Editing an antibody Fv against a DUF3788 domain-containing protein

The surface this antibody covered on its target, a bacterial DUF3788 domain-containing protein, was mostly loop. A segment near the N terminus offered aromatic rings, aspartates and exposed backbone. Alongside it lay an acidic stretch of helix and further loops bearing charges of both signs.

Target sequence: MAEIMALSYFDDEGKKPSDNDLAEALGKTKPFWDEIIKHIAGHNEPITEEWHFGGKNWGWTMRVVRKKRRILYLTPCDGCYTTGIILGGRAMEVVRQTDFPPEIVEIINSSKKYAEGTAIRLEIRTKENLEATKKLADIKIAN

Starting Fv: VH: QVQLQQSGPELVRPGVSVKISCKGSGYSSTRFVFHWVKQSHAESLEWIGVISLYDRKTNYNQKFKDKATMTVDISSSTAYLELARLTSEDSAIYYCARSHSQTGVMKYWGQGTLVTVSS VL: DIVMTQTPKFLLVSAGDKVTITCKASQSIVNKLTWYQQKPGQSPKLLIYYSKYQHAGVPDRFTGSGYGTDFTFTISTVQAEDLAVYFCQQSNSYPYTFGGGTKVEIK

Backbone model:
């Protein structure tokens, strides 16, 4: 669990971040945050945005939940956000057969394996980062 | 929307001290850090120092160590700069700027506080 | 202290021209280089951070590059509203230090 968590921009337990708070923190990457949520919600399946406060040292993170499965863990950061995803063995077999940019392949290959799956964490700063995240989310949903 | 609102202009005599405030709006985080920057003229920006809301720790530019004192009020998300024993060399615009400690990038700037030390 | 040498100090250009400003650090600052725009009578505004990332709302014509000691800021097609002083700043080591600024004027 700690492997997919990043340090959140938002550390006030009494105040869940608003959409405006997210936009101020994420800057130019806010549209990517909105787009990944829309991507997962697309194809006629509603999602739940589940905010969680992971203590003072981790802060607020958001879980994208579809059909009671946690698909992604989104952590707001300063000028970007991170995406955490846990992939089981079947999903990882599909990942190994999927084309990703070289820097993303390196991140995937260096990700630690746990009993619940492989924990991948990506920092989202660019459209390329977002597109890789979409592929991973689709693989998780399908497997 | 994040705004840094600084206190108004100061016209003071030499030898006096002044205290400038900088109040942040929006989401409050103890990981915010406040920077102070002196602008003596259009092409001169000098970093005075930084203070962390989290633990009130400071790092001063050595040039300003004996001139400037930075403090914060965590509950109001307000930073303060006190300038001691003013001389004409201290006449300048003083800016506060805020970053999050994750990057230290000064994303938000106050409107500036003009300090004029009369001769 | 890390000295930031910014060149040129002054540019007089026509609208549509390409503007190039350089900053050289006296020692490596990795990618910890920020570019600011300061229009007359205004506070500095963040344009580019970590050498190449645009801040929110910054037009695409403003770009940055570089790593280590040599950094470049570019306005691809300068516009009348780009009249300002531009500053680089390193945040790799305390004290943070600024370049001497580049005043850009439009004919």
């Amino acid at each position: 669990m700690a492997e997919i968590m990043a340090l959140s921009y938002f550390d006030d337990e009494g105040k869940k971040p608003s959409d405006n708070d997210l936009a101020e923190a994420l800057g130019k990457t806010k549209p990517f945050w909105d787009e990944i949520i829309k991507h997962i919600a697309g194809h006629n399946e509603p999602i739940t945005e589940e905010w969680h406060f992971g203590g003072k040292n981790w802060g607020w993170t958001m879980r994208v939940v579809r059909k009671k499965r946690r698909i992604l863990y989104l952590t707001p950061c300063d000028g970007c956000y991170t995406t955490g995803i846990i992939l089981g063995g079947r999903a990882m077999e599909v990942v190994r057969q999927t084309d990703f940019p070289p820097e993303i392949v390196e991140i995937i290959n260096s990700s630690k394996k746990y009993a619940e799956g492989t924990a991948i964490r990506l920092e989202i700063r660019t459209k390329e980062n977002l597109e890789a995240t979409k592929k991973l989310a689709d693989i998780k949903i399908a497997n | 929307q994040v705004q840094l609102q600084q206190s108004g202009p100061e016209l003071v005599r030499p030898g006096v001290s002044v205290k400038i405030s900088c109040k942040g709006s929006g989401y409050s985080s103890t990981r915010f850090v406040f920077h102070w920057v002196k602008q003596s003229h259009a092409e001169s920006l000098e970093w005075i120092g930084v203070i962390s809301l989290y633990d009130r720790k400071t790092n001063y530019n050595q040039k300003f160590k004996d001139k400037a004192t930075m403090t914060v009020d965590i509950s109001s998300s307000t930073a303060y700069l006190e300038l001691a024993r003013l001389t004409s060399e201290d006449s300048a615009i003083y800016y506060c700027a805020r970053s999050h400690s994750q990057t230290g990038v000064m994303k938000y700037w106050g409107q500036g506080t003009l300090v004029t030390v009369s001769s | 202290d890390i000295v930031m040498t910014q060149t040129p100090k002054f540019l007089l250009v026509s609208a549509g021209d390409k503007v190039t400003i350089t900053c050289k650090a006296s020692q490596s600052i990795v990618n910890k280089l920020t570019w600011y725009q300061q229009k007359p009578g205004q506070s500095p505004k963040l344009l580019i951070y970590y050498s190449k990332y645009q801040h929110a709302g910054v037009p695409d014509r403003f770009t940055g590059s570089g790593y280590g000691t040599d950094f470049t800021f570019t306005i691809s097609t300068v516009q009348a509203e780009d009249l300002a002083v531009y500053f680089c700043q390193q945040s790799n080591s305390y004290p943070y230090t600024f370049g001497g600024g580049t005043k850009v004027e439009i004919k």

All structures and outcomes here came from computer prediction, and none was measured at the bench. Numbering is sequential along each chain. Binder residues are marked VH or VL, and unmarked residues belong to the target.

1. The variant with VH Q102M and VL Y49H was predicted to associate far less readily than the starting design. VH Gln102, in CDR-H3, had hydrogen bonded to the backbone of Leu7 and Asp78 and rested against Cys77, while framework VL Tyr49 had bonded to the Gly79 backbone. Methionine lacks glutamine's amide and histidine is shorter than tyrosine, so either edit could have been responsible. No reliable binding arrangement emerged, and both were dropped.

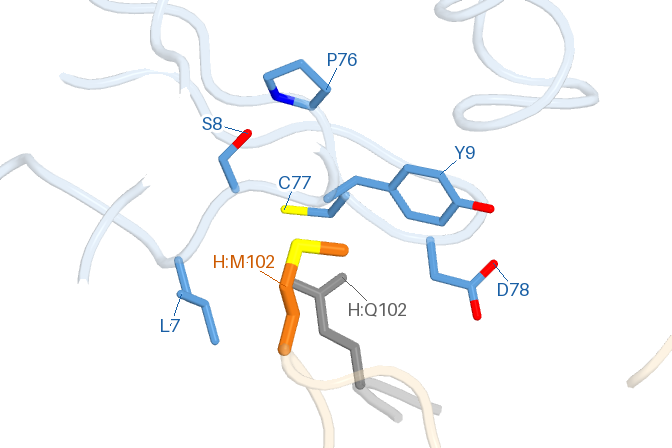
VH Q102M near Leu7, Cys77 and Asp78, with the old side chain gray, the new one orange and target residues blue. These views use one predicted model apiece and draw its polar contacts as dashes; the text follows the consensus of the predictions, so the two can differ.

2. With VL Y49F and VL Y53R present, the modelled hold on the target loosened greatly, and the starting design stayed. Phenylalanine removed the hydroxyl available to Gly79. In CDR-L2, VL Tyr53 had lain against Arg125, where another arginine might be repelled. The complex was too uncertain to separate these explanations.

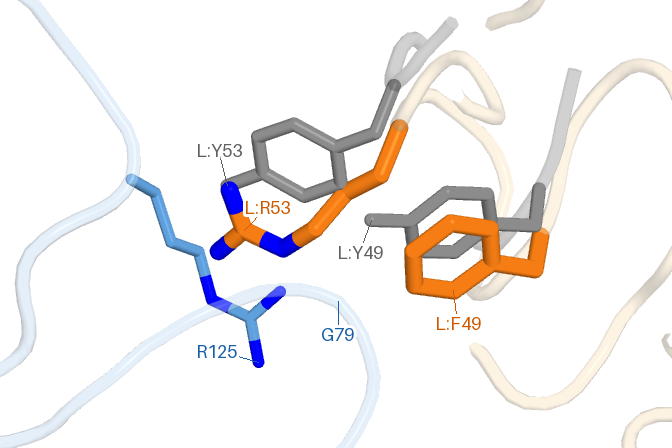
VL Y49F and VL Y53R with Gly79 and Arg125.

3. The predicted affinity of the VH Y54D and VH Y108R variant came out ahead of the start, and both edits were kept. In CDR-H3, VH Tyr108 had hydrogen bonded to the side chain and backbone of Glu24. Arginine formed a salt bridge with that helix residue instead, a plausible source of the gain. VH position 54, in CDR-H2, made no lasting contact before or after, though its contribution was not isolated. VH Thr30 also gained a hydrogen bond to Lys56.

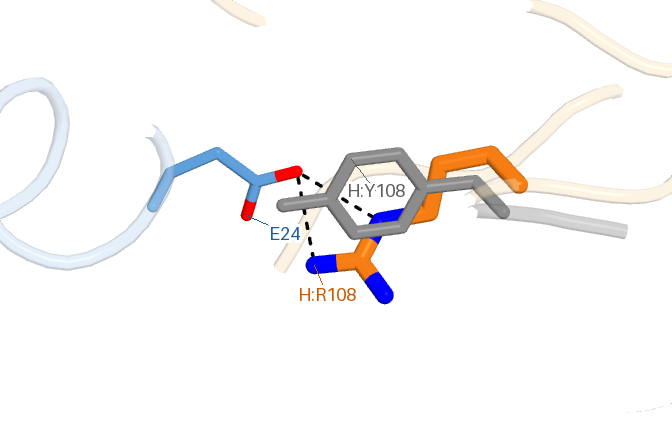
VH Y108R beside Glu24.

4. The VH D54L and VH R108P variant was expected to associate much less readily than the best design so far, and was discarded. It had no dependable placement on the target. Proline could not keep the Glu24 salt bridge and may have distorted CDR-H3, while the effect of leucine remained unknown.

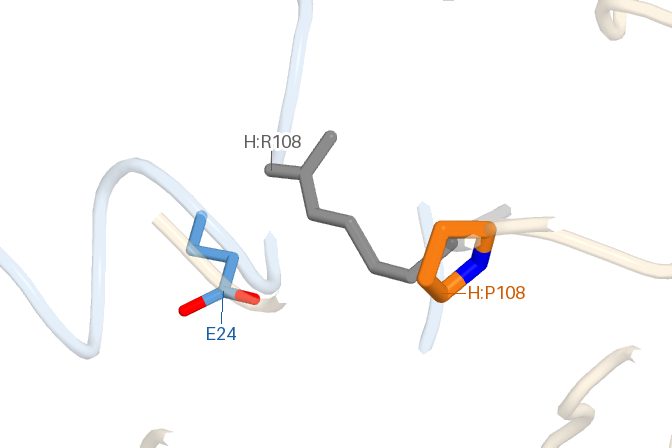
VH R108P beside Glu24.

5. Once VH Y27A and VH S29F were introduced in CDR-H1, the computed grip weakened sharply, so neither was retained. VH Tyr27 had contacted Phe10, Asp12, Lys15 and Asp21, with hydrogen bonds to the Asp12 and Lys15 backbone. VH Ser29 had bonded to Asp11. Removing a broad ring, putting a bulky nonpolar group beside a carboxylate, or both could explain why no convincing complex appeared.

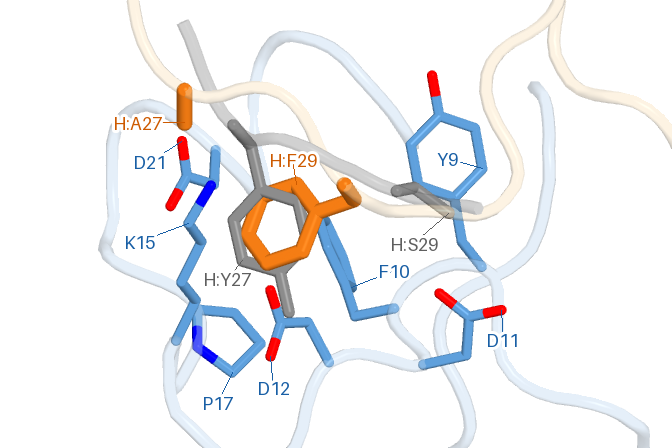
VH Y27A and VH S29F among Phe10, Asp11, Asp12, Lys15 and Asp21.

6. VH S28I with VH S29T put predicted affinity ahead of the best design so far, and both were carried forward. VH Ser28 had only grazed Asp12, whereas isoleucine nestled against Tyr9, Phe10 and Asp21. Threonine preserved the Asp11 hydrogen bond, touched Tyr9 and bonded to its backbone. VH Thr30 also gained contact with Asp11. Together these apparently outweighed VH Tyr27 losing its Phe10 contact and Asp12 backbone bond, and VH Val2 leaving Glu24.

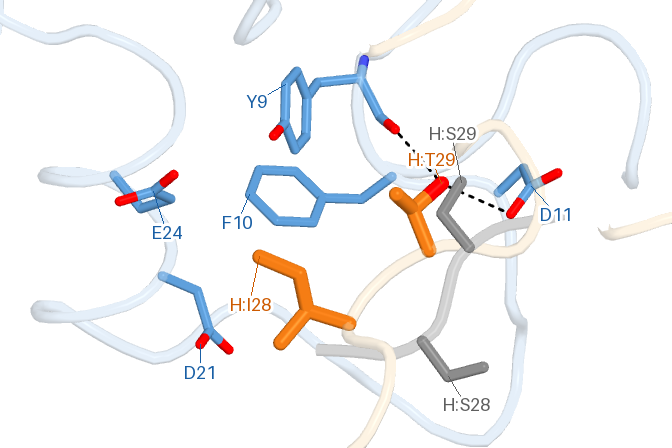
VH S28I and VH S29T near Tyr9, Phe10, Asp11 and Asp21.

7. The VH H100V and VH T103Y variant was predicted to engage far less readily than the best design so far, and was set aside. In CDR-H3, VH His100 had touched Tyr9 and Asp78 and bonded to the Tyr9 backbone, while VH Thr103 had bonded to Asp78. Valine has no polar side chain, and tyrosine may have been too large, but there was no trustworthy bound structure to check.

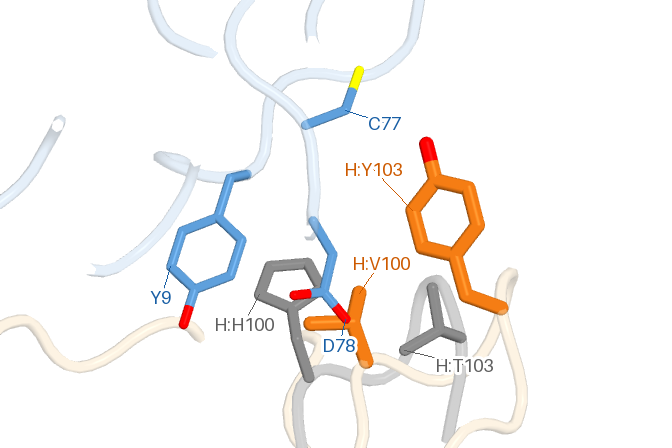
VH H100V and VH T103Y with Tyr9, Cys77 and Asp78.

8. With VH K107L alone, the modelled hold became much looser, so lysine stayed. This CDR-H3 residue had formed a salt bridge with Asp78, and with leucine the Fv could not be placed confidently. That suggested a positive charge facing Asp78 mattered a great deal.

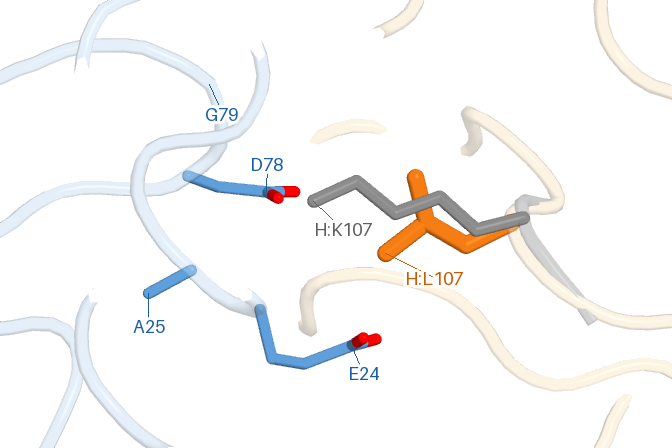
VH K107L, laid onto the earlier design's pose, near Glu24, Ala25, Asp78 and Gly79.

9. For VH R31N with VL Y50D, computed affinity fell far behind the best design so far, and neither edit was kept. VH Arg31, in CDR-H1, had paired with Asp11 and bonded to the backbone of Ser8, Lys56 and Asn57. VL Tyr50, in CDR-L2, had merely brushed Arg125. The new binding geometry was unresolved. Losing arginine's reach and charge seemed the likelier cause, though the edits were not tested apart.

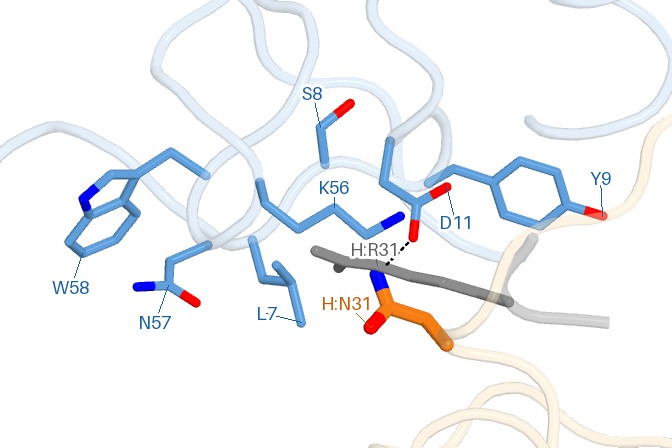
VH R31N near Ser8, Asp11, Lys56 and Asn57.

10. The VH H100M variant was expected to associate less readily than the best design so far, so histidine remained. Methionine still touched Tyr9 and Asp78 but lost the hydrogen bond to the Tyr9 backbone. Contacts also shifted elsewhere: VH Ile28 lost its packing, while VH Tyr27 and VH Val2 gained some. Consistent with trial 7, filling this space with a nonpolar group appeared insufficient.

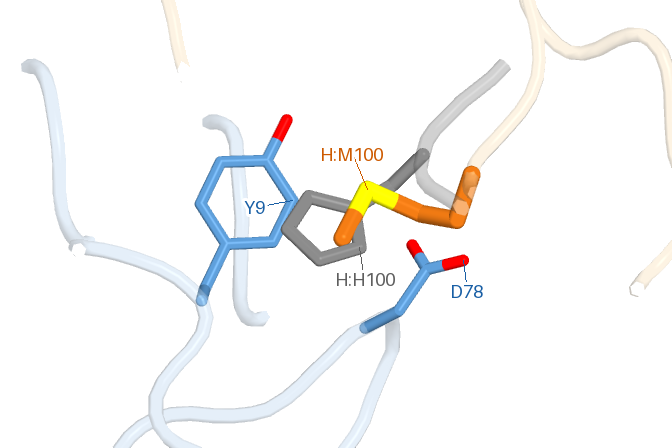
VH H100M with Tyr9 and Asp78.

11. With VH K107R in place, the predicted hold tightened, and the edit was adopted. Arginine kept the Asp78 salt bridge that leucine could not offer in trial 8. Its broader charged group may have suited the carboxylate better, but the contacts did not explain the gain, since the only change was VL Gln54 losing its packing against Lys28.

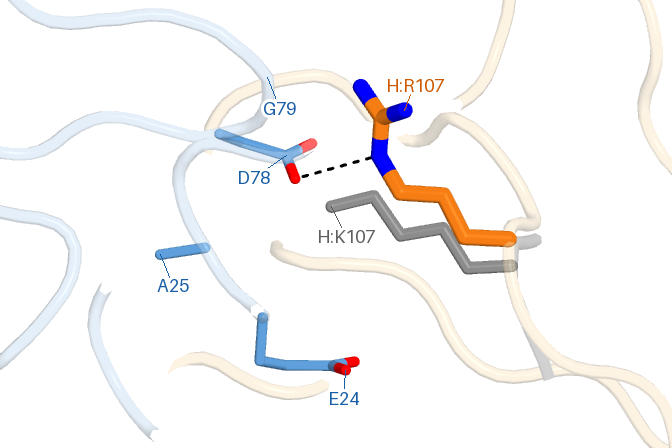
VH K107R near Glu24, Ala25, Asp78 and Gly79.

12. The modelled affinity of the VH D54K and VH G104N variant came out ahead of the best design so far, and both edits were kept. Neither new residue touched the target steadily. By this stage, however, VH Asp54 had sat close to Asp11, so lysine may have relieved a repulsion, and aspartate may simply have been a passenger in trial 3. An indirect effect of VH Asn104 on CDR-H3 was also possible. Meanwhile VH Tyr27 gained contact with Phe10 and Asp12, as VH Ile28 left Tyr9 and Phe10.

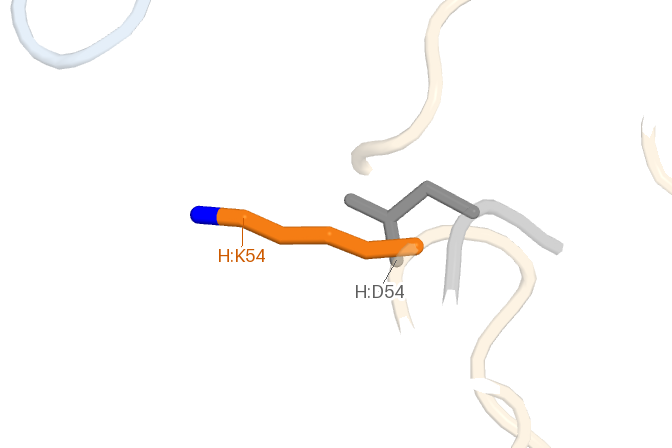
VH D54K, with no target residue close enough to draw.

13. The VH Y27F variant was predicted to associate less readily than the best design so far, and tyrosine was retained. It had spanned Phe10, Asp12, Lys15, Pro17 and Asp21 and bonded to the Lys15 backbone. Phenylalanine lost that bond and settled against Tyr9, Phe10 and Asp21. Hydrogen bonds from VH Thr29 to Tyr9 and from the VH Thr30 backbone to Asp11 also disappeared, although VH Arg31 gained a salt bridge to Asp11. The hydroxyl probably helped position the loop.

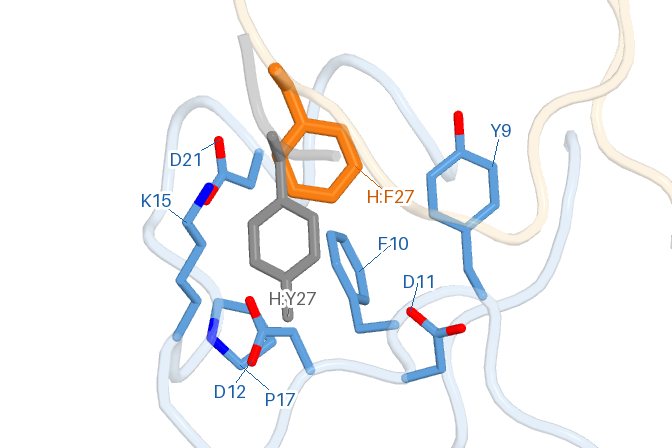
VH Y27F among Tyr9, Phe10, Asp12, Lys15, Pro17 and Asp21.

14. With VH F32R in CDR-H1, the computed hold loosened, and the edit was dropped. Phenylalanine had leaned on Tyr9, whereas arginine found no steady partner. Salt bridges appeared from VH Arg31 to Asp11 and from VH Arg98 to Glu24, but apparently did not make up for the lost aromatic contact.

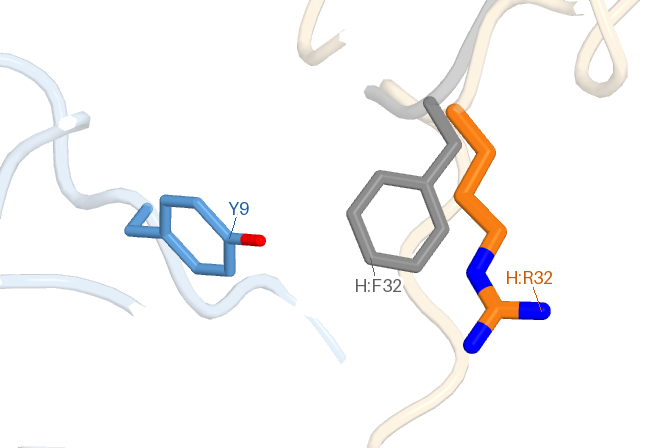
VH F32R beside Tyr9.

The best design overall came from trial 12 and carried VH S28I, S29T, Y54K, G104N, K107R and Y108R, with VL unchanged. It was predicted to bind far better than the start, with a confidently modelled interface.

Final Fv: VH: QVQLQQSGPELVRPGVSVKISCKGSGYITTRFVFHWVKQSHAESLEWIGVISLKDRKTNYNQKFKDKATMTVDISSSTAYLELARLTSEDSAIYYCARSHSQTNVMRRWGQGTLVTVSS VL: DIVMTQTPKFLLVSAGDKVTITCKASQSIVNKLTWYQQKPGQSPKLLIYYSKYQHAGVPDRFTGSGYGTDFTFTISTVQAEDLAVYFCQQSNSYPYTFGGGTKVEIK

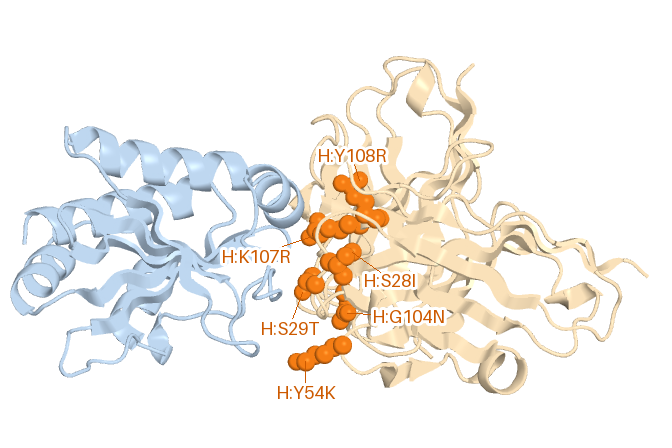
The final complex, with the target pale blue, the binder pale orange and side chains that differ from the start as orange spheres.

Against this target, the predictions favored an interface carried by CDR-H1 and CDR-H3. In CDR-H1, that meant tyrosine at VH 27 for its ring and hydroxyl, phenylalanine at VH 32 against Tyr9, and probably arginine at VH 31 to reach exposed backbone. VH Ile28 and VH Thr29 were favored as a pair, with the small hydroxyl side chains at VH 29 and 30 facing Asp11.

In CDR-H3, they favored histidine at VH 100 and arginines at VH 107 and 108, opposite Asp78 and Glu24. Polar VH Gln102 and VH Thr103 looked worth preserving, as did VL Tyr49 and VL Tyr53, and an acid at VH 54 looked best avoided. The evidence for those positions and for VH 108 came only from paired edits. Overall, the predictions argued against trading hydrogen bonding or salt bridging side chains for nonpolar ones, and against adding positive charge at the expense of an aromatic contact.